Target, a CBS domain-containing protein from Pseudomonadota: MPIGEFCNREVVIADPATTVLEAAKLMRRHHVGCLVVVESLAGARRPVGVVTDRDLVIEVLAQEVAPEKLTVGDLIAGDVATVGTGAGVFDTLHYMREHGCRRMPVVDDSGQVAGIVALDDYVGLFAEELTELARLMAVELDREGKQRP

Starting design, a 94-residue minibinder: SHYEEALAKLNKFKKMLRRTLSWIRELLDMFEEDYDDGDKDFKDWLNALDDHIDYYMEEVREAKNLKELQKVAQKEAKEYQELAEAYKELMARR

Co-folded model of the target and the binder:
Amino acid sequence: MPIGEFCNREVVIADPATTVLEAAKLMRRHHVGCLVVVESLAGARRPVGVVTDRDLVIEVLAQEVAPEKLTVGDLIAGDVATVGTGAGVFDTLHYMREHGCRRMPVVDDSGQVAGIVALDDYVGLFAEELTELARLMAVELDREGKQRP
Amino acid sequence: SHYEEALAKLNKFKKMLRRTLSWIRELLDMFEEDYDDGDKDFKDWLNALDDHIDYYMEEVREAKNLKELQKVAQKEAKEYQELAEAYKELMARR
């Protein structure tokens, strides 16, 4: 399954000039724990970072900085690892491990943001696969154990 | 034959299960260094699943005939369903 079909396509975005206060309000309004920071260049929205609610707590509130005085651009490093929509779901998990990323933007062939994937998404996937496998094992082995009249 | 078909299906399920378990262990490794109050219950669930996987693989290996294999598979399927439901409840709280 390609990652483009698995990822969350309803991504909340922010530009780098978005203040931390505005970012927190976006997260609250859209019920999300992270934003993909994008730059618009020639009409393309390319990811330049990810910012999370945890980043806002640790880097802003805990540092006692006024949230209207910092931007999400101030918080991101400027480099972001991404994967293309055609990448495999499991290859993407390995790639996230190699980069130490819990969340990763998914981009289309033009490099524009298409979605986001999180490690938590994989736990749901594997729990569903275990449930399906358990159900198939119970049904198929029960059928083999019953002598058919 | 029914026995040969059951054995072939079991071998297929065993391969699928081993693959899934391998990915779950990789996921557990990725969460090992995280310490987050909200993730503690999640990590505990992952550890319980990992322990259960080890016990299940041993029980399958020790089954001596089709009837024992069916019993192990049915027991383990029920326990996996219970773990999956517990995980769904945990995720609903996040």

The site was a largely helical, hydrophobic strip running from the target's Leu119, Val123 and Phe126 through Leu130 and Leu133 to Met137 and Leu141. Target Arg97 and Arg102 bordered one end, and Glu140 and Glu144 the other. The binder covered it mainly with helix 1, assisted by helix 3. All structures and binding effects described here were computed rather than measured.

The first variant was Phe13→Tyr + Glu26→Val, both in binder helix 1. Phe13 had rested against target Leu133, Leu136, Met137 and Glu140, while Glu26 grazed target His94 and Arg97. Predicted binding was stronger, and this became the current lead. Tyr13 kept all the old partners except Leu133, Val26 lay against target Arg97, and binder Thr20 gained a hydrogen bond to target Glu129. Helix 1 may have seated better, though neither substitution could be credited alone.

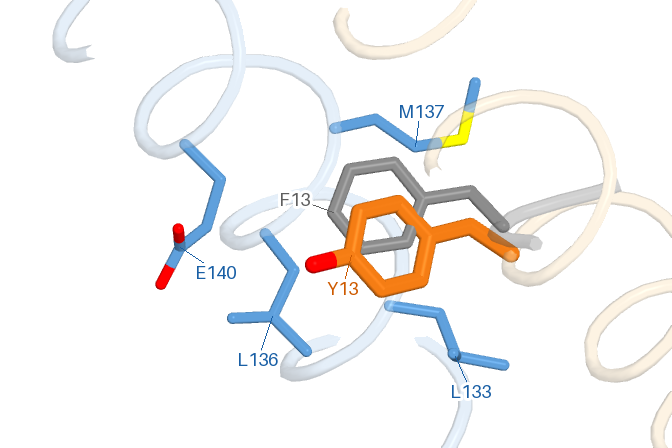
Phe13→Tyr, with the old side chain gray, the new one orange, and target Leu133, Leu136, Met137 and Glu140 blue. Only one of the repeated predictions is pictured each time, with dashes for its possible hydrogen bonds; the text counts only contacts that most of the models share.

Leu21→Ile + Met30→Trp also changed helix 1, where Leu21 had touched target Leu130 and Met30 had sat among target Met96, Arg97 and Leu119. Predicted binding was far weaker. The binder could not be placed reliably, leaving no new contacts to interpret. A rigid indole might not fit where flexible methionine did, but the branched isoleucine could also have contributed.

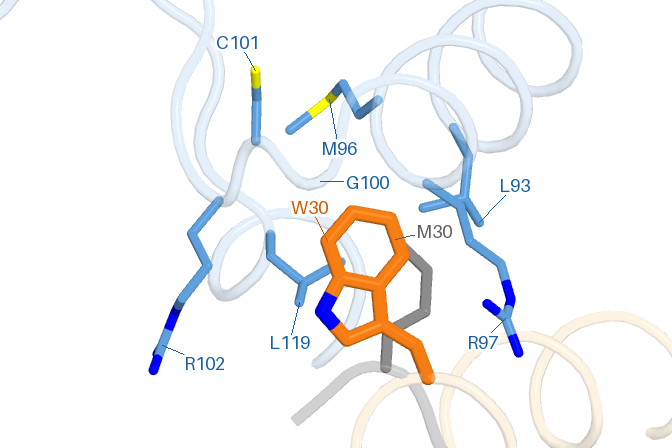
Met30→Trp among target residues including Leu93, Met96, Arg97 and Leu119.

Tyr13→Phe + Asp29→Gly altered the ring lying against target Leu136, Met137 and Glu140, plus a helix 1 aspartate that brushed target Arg97. The pair weakened predicted binding. Phe13 lost Glu140, Gly29 made no lasting contact, and binder Thr20 lost its hydrogen bond. Either the missing hydroxyl or glycine's tendency to loosen a helix could have been responsible.

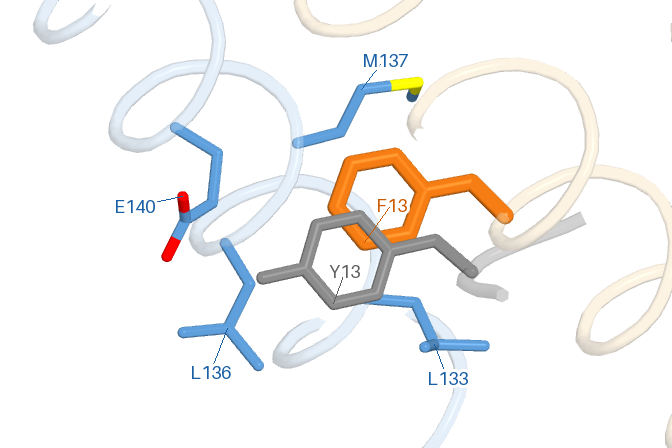
Tyr13→Phe beside target Leu133, Leu136, Met137 and Glu140.

Gly38→Glu replaced a binder loop residue that had no persistent contact with the target. Predicted binding came out stronger, so Glu38 joined the current lead. The glutamate did not engage the target either, and the contacts did not explain the gain.

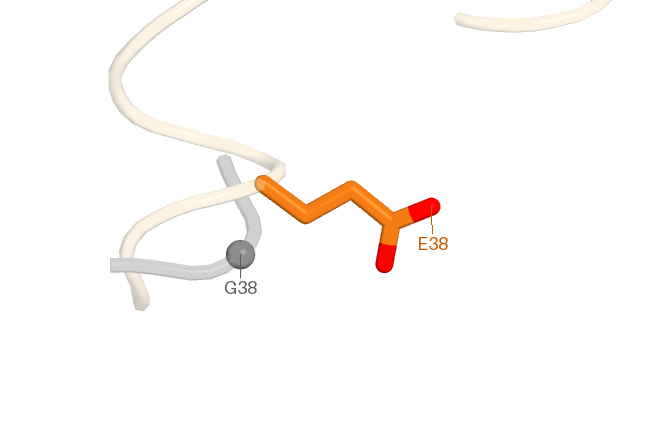
Gly38→Glu, with no target residue near enough to be drawn.

Leu69→Val shortened a helix 3 side chain that likewise lacked a stable target partner. The result was weaker predicted binding. Val69 stayed off the target, while distant binder Phe31 lost touch with target Asp120. Valine's lower helix propensity, or altered packing within the binder, may have acted indirectly.

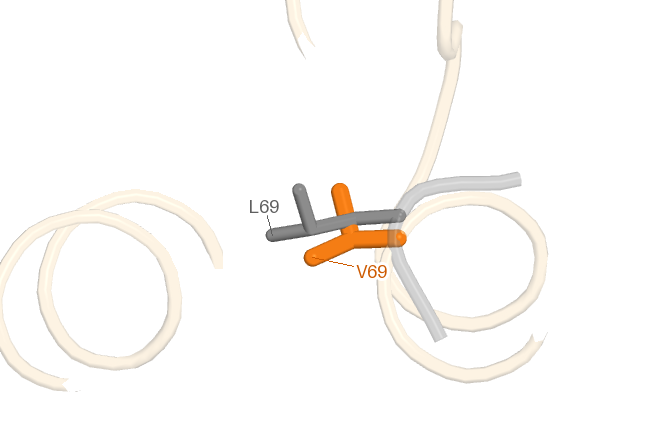
Leu69→Val, with no target residue in drawing range.

In Lys14→Arg + Leu27→Ile, both on helix 1, the lysine had skimmed target Met137 and the leucine had nestled among target Leu119, Tyr122, Val123 and Phe126. Predicted binding was essentially unchanged, and the current lead stayed. Arg14 remained peripheral, and Ile27 traded Tyr122 and Val123 for target Leu93. A new salt bridge from binder Asp29 to target Arg97 may have helped offset the losses.

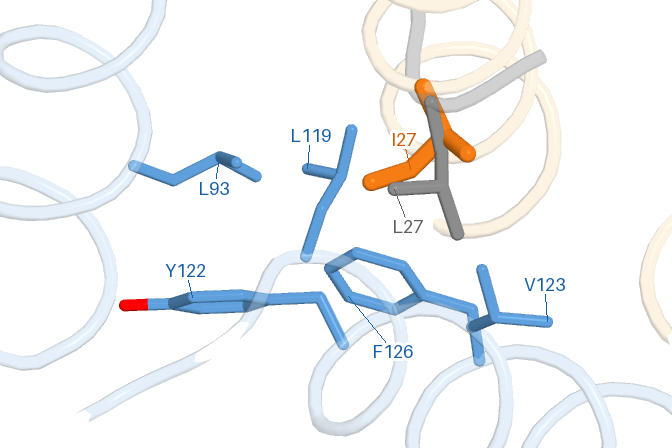
Leu27→Ile with target Leu93, Leu119, Tyr122, Val123 and Phe126.

Leu27→Ile + Met91→Gln paired the same substitution in that hydrophobic patch with one in helix 3, where Met91 had leaned on target Val123. Predicted binding became much weaker. The binder shifted, Ile27 retained only target Leu119, and Gln91 hydrogen-bonded to target Asp120. Since Ile27 had just been tolerated, the likelier cause was the loss of methionine's nonpolar contact, alone or in combination with it.

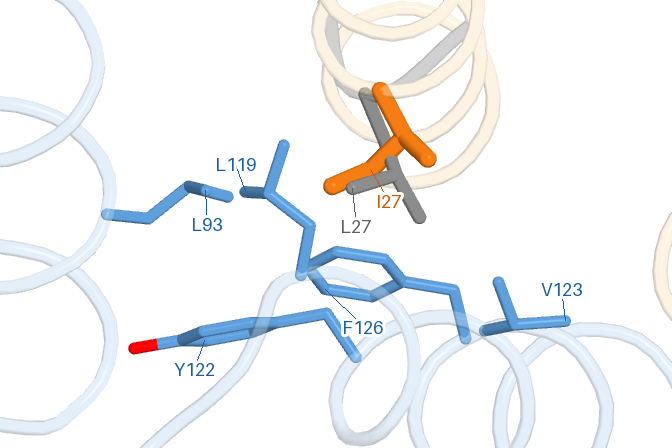
Leu27→Ile near target Leu93, Leu119, Tyr122, Val123 and Phe126.

Tyr80→Trp + Met91→Leu changed helix 3 residues that had touched target Met137 and Val123, respectively. This variant had far weaker predicted binding. Trp80 lay against target Leu130 and Ala134, Leu91 lost its hold on the target, and binder Leu21 and Ala84 came away from Leu130. The larger ring may have crowded them out, although losing Met91 was again a possible cause.

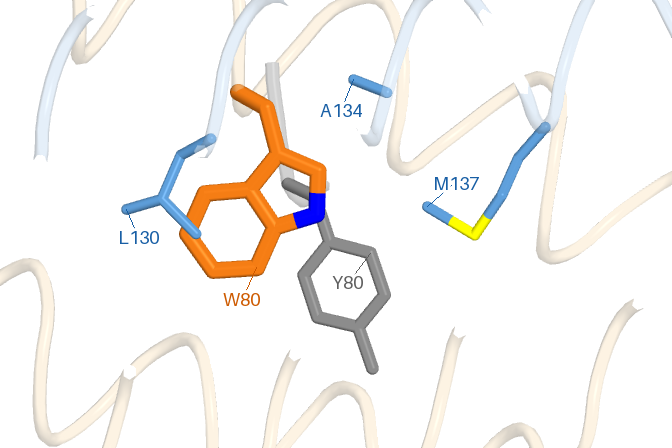
Tyr80→Trp with target Leu130, Ala134 and Met137.

Next came Leu27→Met + Gln70→Met. Leu27 had occupied the patch around target Tyr122 and Phe126, while Gln70, in helix 3, had touched target Leu141 and hydrogen-bonded to its backbone. Predicted binding was far stronger, making this the current lead. Met27 kept leucine's partners, and Met70 spread over target Met137, Ala138 and Leu141. The binder also shifted, and its His2 gained a hydrogen bond to target Arg148. Flexible, nonpolar side chains plausibly suited both ends of the strip well enough to outweigh the lost backbone bond, but their contributions were not separated.

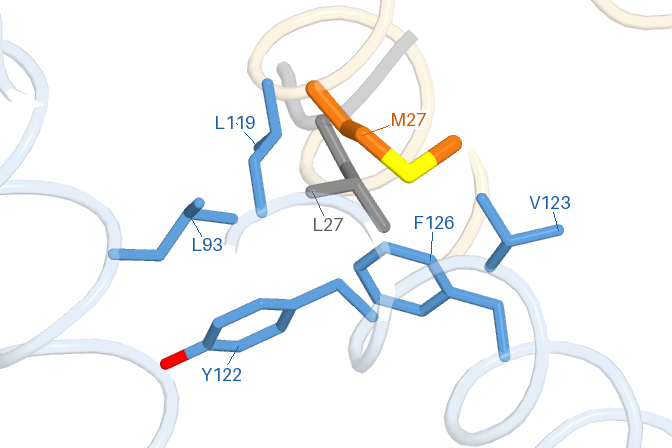
Leu27→Met among target Leu93, Leu119, Tyr122, Val123 and Phe126.

Glu76→Asp + Tyr80→Arg revisited helix 3. In the new pose, both old residues touched target Leu130, and Tyr80 also covered target Val123, Phe126 and Ala127, with a hydrogen bond to the Val123 backbone. Predicted binding weakened sharply. The binder moved again, leaving Asp76 just within reach of target Ala134 and Arg80 against target Thr131 and Ala134. A charged side chain was probably a poor replacement for a ring on this nonpolar surface, though shortening residue 76 may also have mattered.

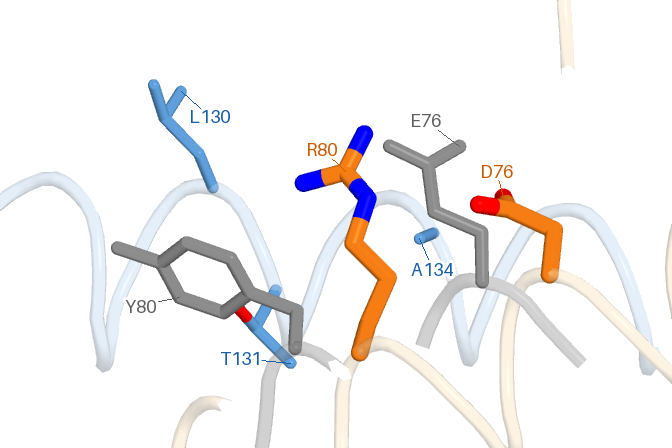
Tyr80→Arg + Glu76→Asp with target Leu130, Thr131 and Ala134, the old binder overlaid on the new pose.

Ile24→Asp + Phe31→Leu involved helix 1, where Ile24 had contacted target Phe126 and Phe31 had met target Arg102, Leu119 and Val123. Much weaker predicted binding followed. Asp24 scarcely reached Phe126, and Leu31 kept only Leu119. Placing a carboxylate in hydrophobic surroundings was likely costly, possibly compounded by the lost ring.

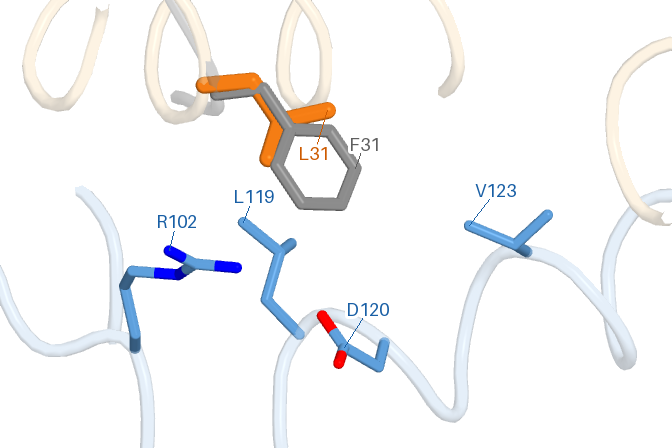
Phe31→Leu beside target Arg102, Leu119, Asp120 and Val123.

Met27→Leu + Tyr80→Val changed two residues that shared target Val123 and Phe126 as partners. Predicted binding was weaker. Leu27 kept methionine's contacts and added target Leu93, whereas Val80 lost Phe126 and the backbone hydrogen bond. That suggested valine was too short to do tyrosine's job, without ruling out a cost at position 27.

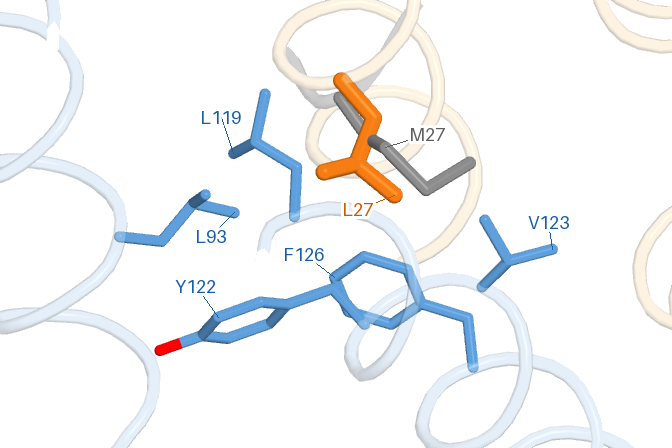
Met27→Leu with target Leu93, Leu119, Tyr122, Val123 and Phe126.

Phe31→His + Asp34→Tyr replaced the ring touching target Arg102, Leu119 and Val123, and a helix 1 aspartate salt-bridged to that arginine. Predicted binding held about level, and neither was kept. His31 touched only Leu119, but Tyr34 lay along target Gly100, Cys101 and Arg102 and hydrogen-bonded to the backbone of target Arg97. These additions may have balanced the lost packing and charge pair.

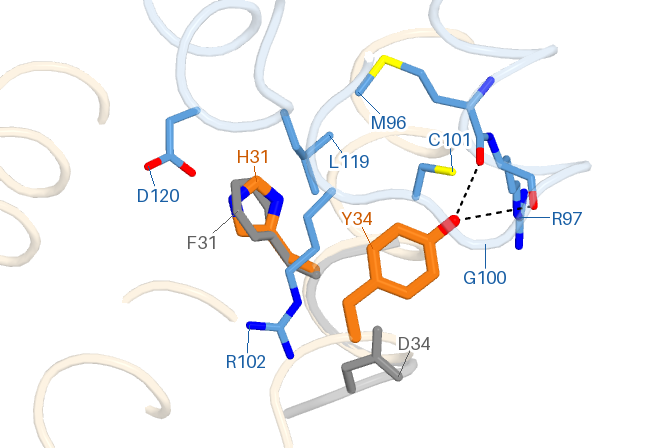
Asp34→Tyr + Phe31→His near target residues including Arg97, Gly100, Cys101, Arg102 and Leu119.

Phe31→Leu + Asp34→Ser changed those same two partners of target Arg102. There was no appreciable change in predicted binding, so the current lead remained. Leu31 touched only target Leu119, while Ser34 hydrogen-bonded to Arg102, apparently an adequate stand-in for the salt bridge. Tolerance of Leu31 here pointed to Asp24 as the main problem in the earlier pair.

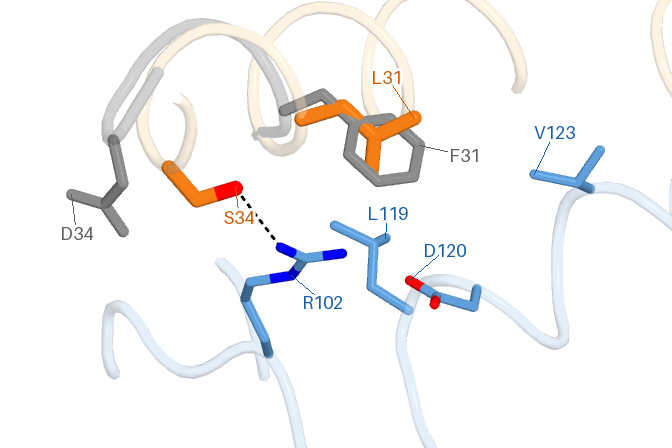
Phe31→Leu + Asp34→Ser with target Arg102, Leu119, Asp120 and Val123.

Thr20→Leu + Glu76→Met replaced polar residues that touched target Leu130 from helices 1 and 3. Predicted binding was comparable to that of the current lead, which was retained. Both kept Leu130, and Leu20 added target Phe126 and Glu129. Extra hydrophobic surface here seemed to offer little net benefit.

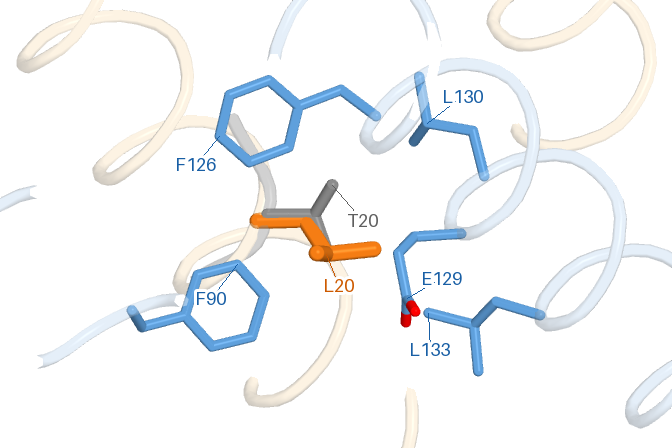
Thr20→Leu among target Phe90, Phe126, Glu129, Leu130 and Leu133.

In Asp34→Gly + Glu76→Tyr, the aspartate had paired with target Arg102 and the glutamate had rested on target Leu130. Predicted binding was about the same, and the pair was not carried forward. Gly34 hardly reached the arginine, while Tyr76 maintained the Leu130 contact. The salt bridge again appeared dispensable.

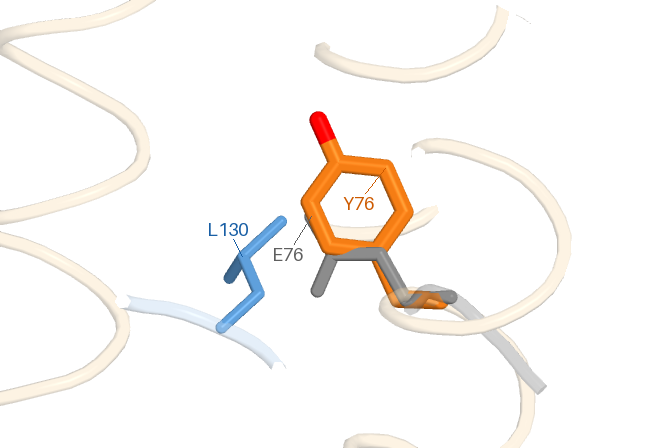
Glu76→Tyr next to target Leu130.

Ile24→Val + Phe31→His altered helix 1 at its contact with target Phe126 and at the ring against target Arg102, Leu119 and Val123. Predicted binding was far weaker, and no trustworthy bound arrangement emerged. Because His31 had been tolerated before, the smaller Val24 was a reasonable suspect, although Tyr34 might have compensated for histidine in that earlier variant.

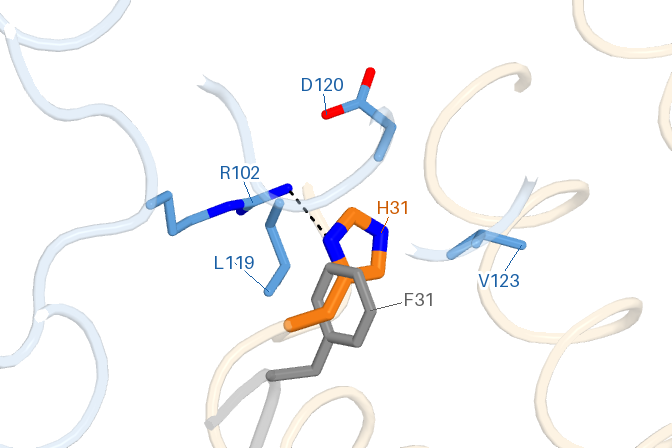
Phe31→His with target Arg102, Leu119, Asp120 and Val123.

Lys67→Tyr exchanged a helix 3 residue lying against target Leu141. It left predicted binding much as it was and was not adopted. Tyr67 met the same leucine, suggesting that the ring and lysine's aliphatic stem served similarly.

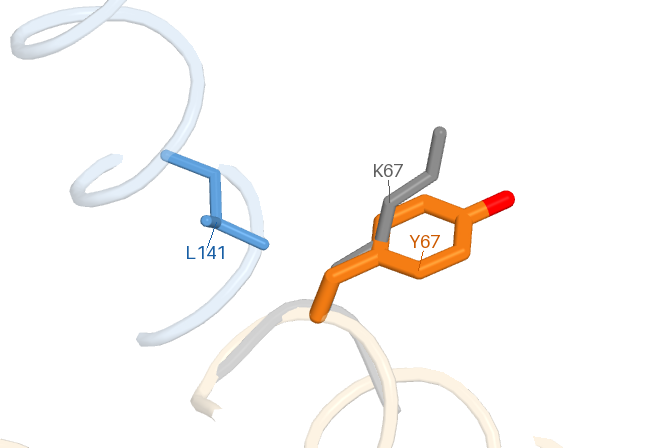
Lys67→Tyr next to target Leu141.

The best design overall carried Phe13→Tyr + Glu26→Val + Leu27→Met + Gly38→Glu + Gln70→Met. It had a confidently modelled interface and far stronger predicted binding than the start.

Its sequence: SHYEEALAKLNKYKKMLRRTLSWIRVMLDMFEEDYDDEDKDFKDWLNALDDHIDYYMEEVREAKNLKELMKVAQKEAKEYQELAEAYKELMARR

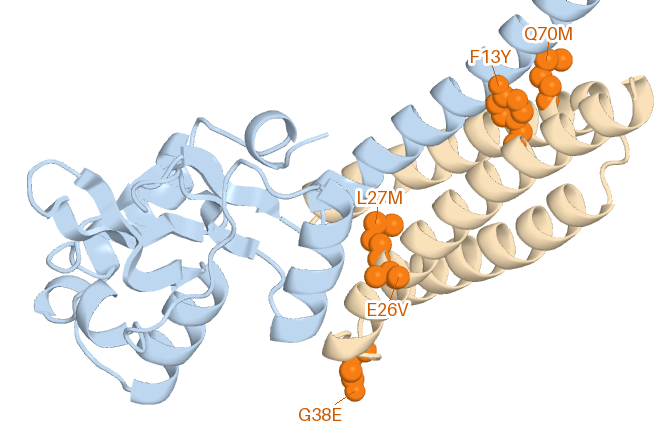
The whole final complex, with the target pale blue, the binder pale orange, and side chains that differ from the start as orange spheres.

For this target, the predictions favored nonpolar coverage of the whole strip by helices 1 and 3. Binder Trp23, Ile24, Val26, Met27 and Met30 covered the region around target Leu93, Leu119 and Phe126. Binder Tyr80 added a ring and a hydrogen bond to the backbone of target Val123, while binder Tyr13, Leu17, Leu66, Leu69 and Met70 gathered around target Met137. The largest predicted gain came with flexible methionines at binder positions 27 and 70 together. At the edges, binder Lys9 paired with target Glu140 and Glu144, and binder Asp29, Glu33 and Asp34 with target Arg97 or Arg102. Binder positions 20, 34 and 67 accepted quite different side chains, and position 76 accepted methionine or tyrosine.

The predictions disfavored valine at binder position 69. They also went against variants that shrank or charged Ile24, replaced Tyr80, put glycine at 29 or tryptophan at 30, or, in the earlier pose, replaced Met91. Each of those came with a second substitution, so the individual cautions remain inferences.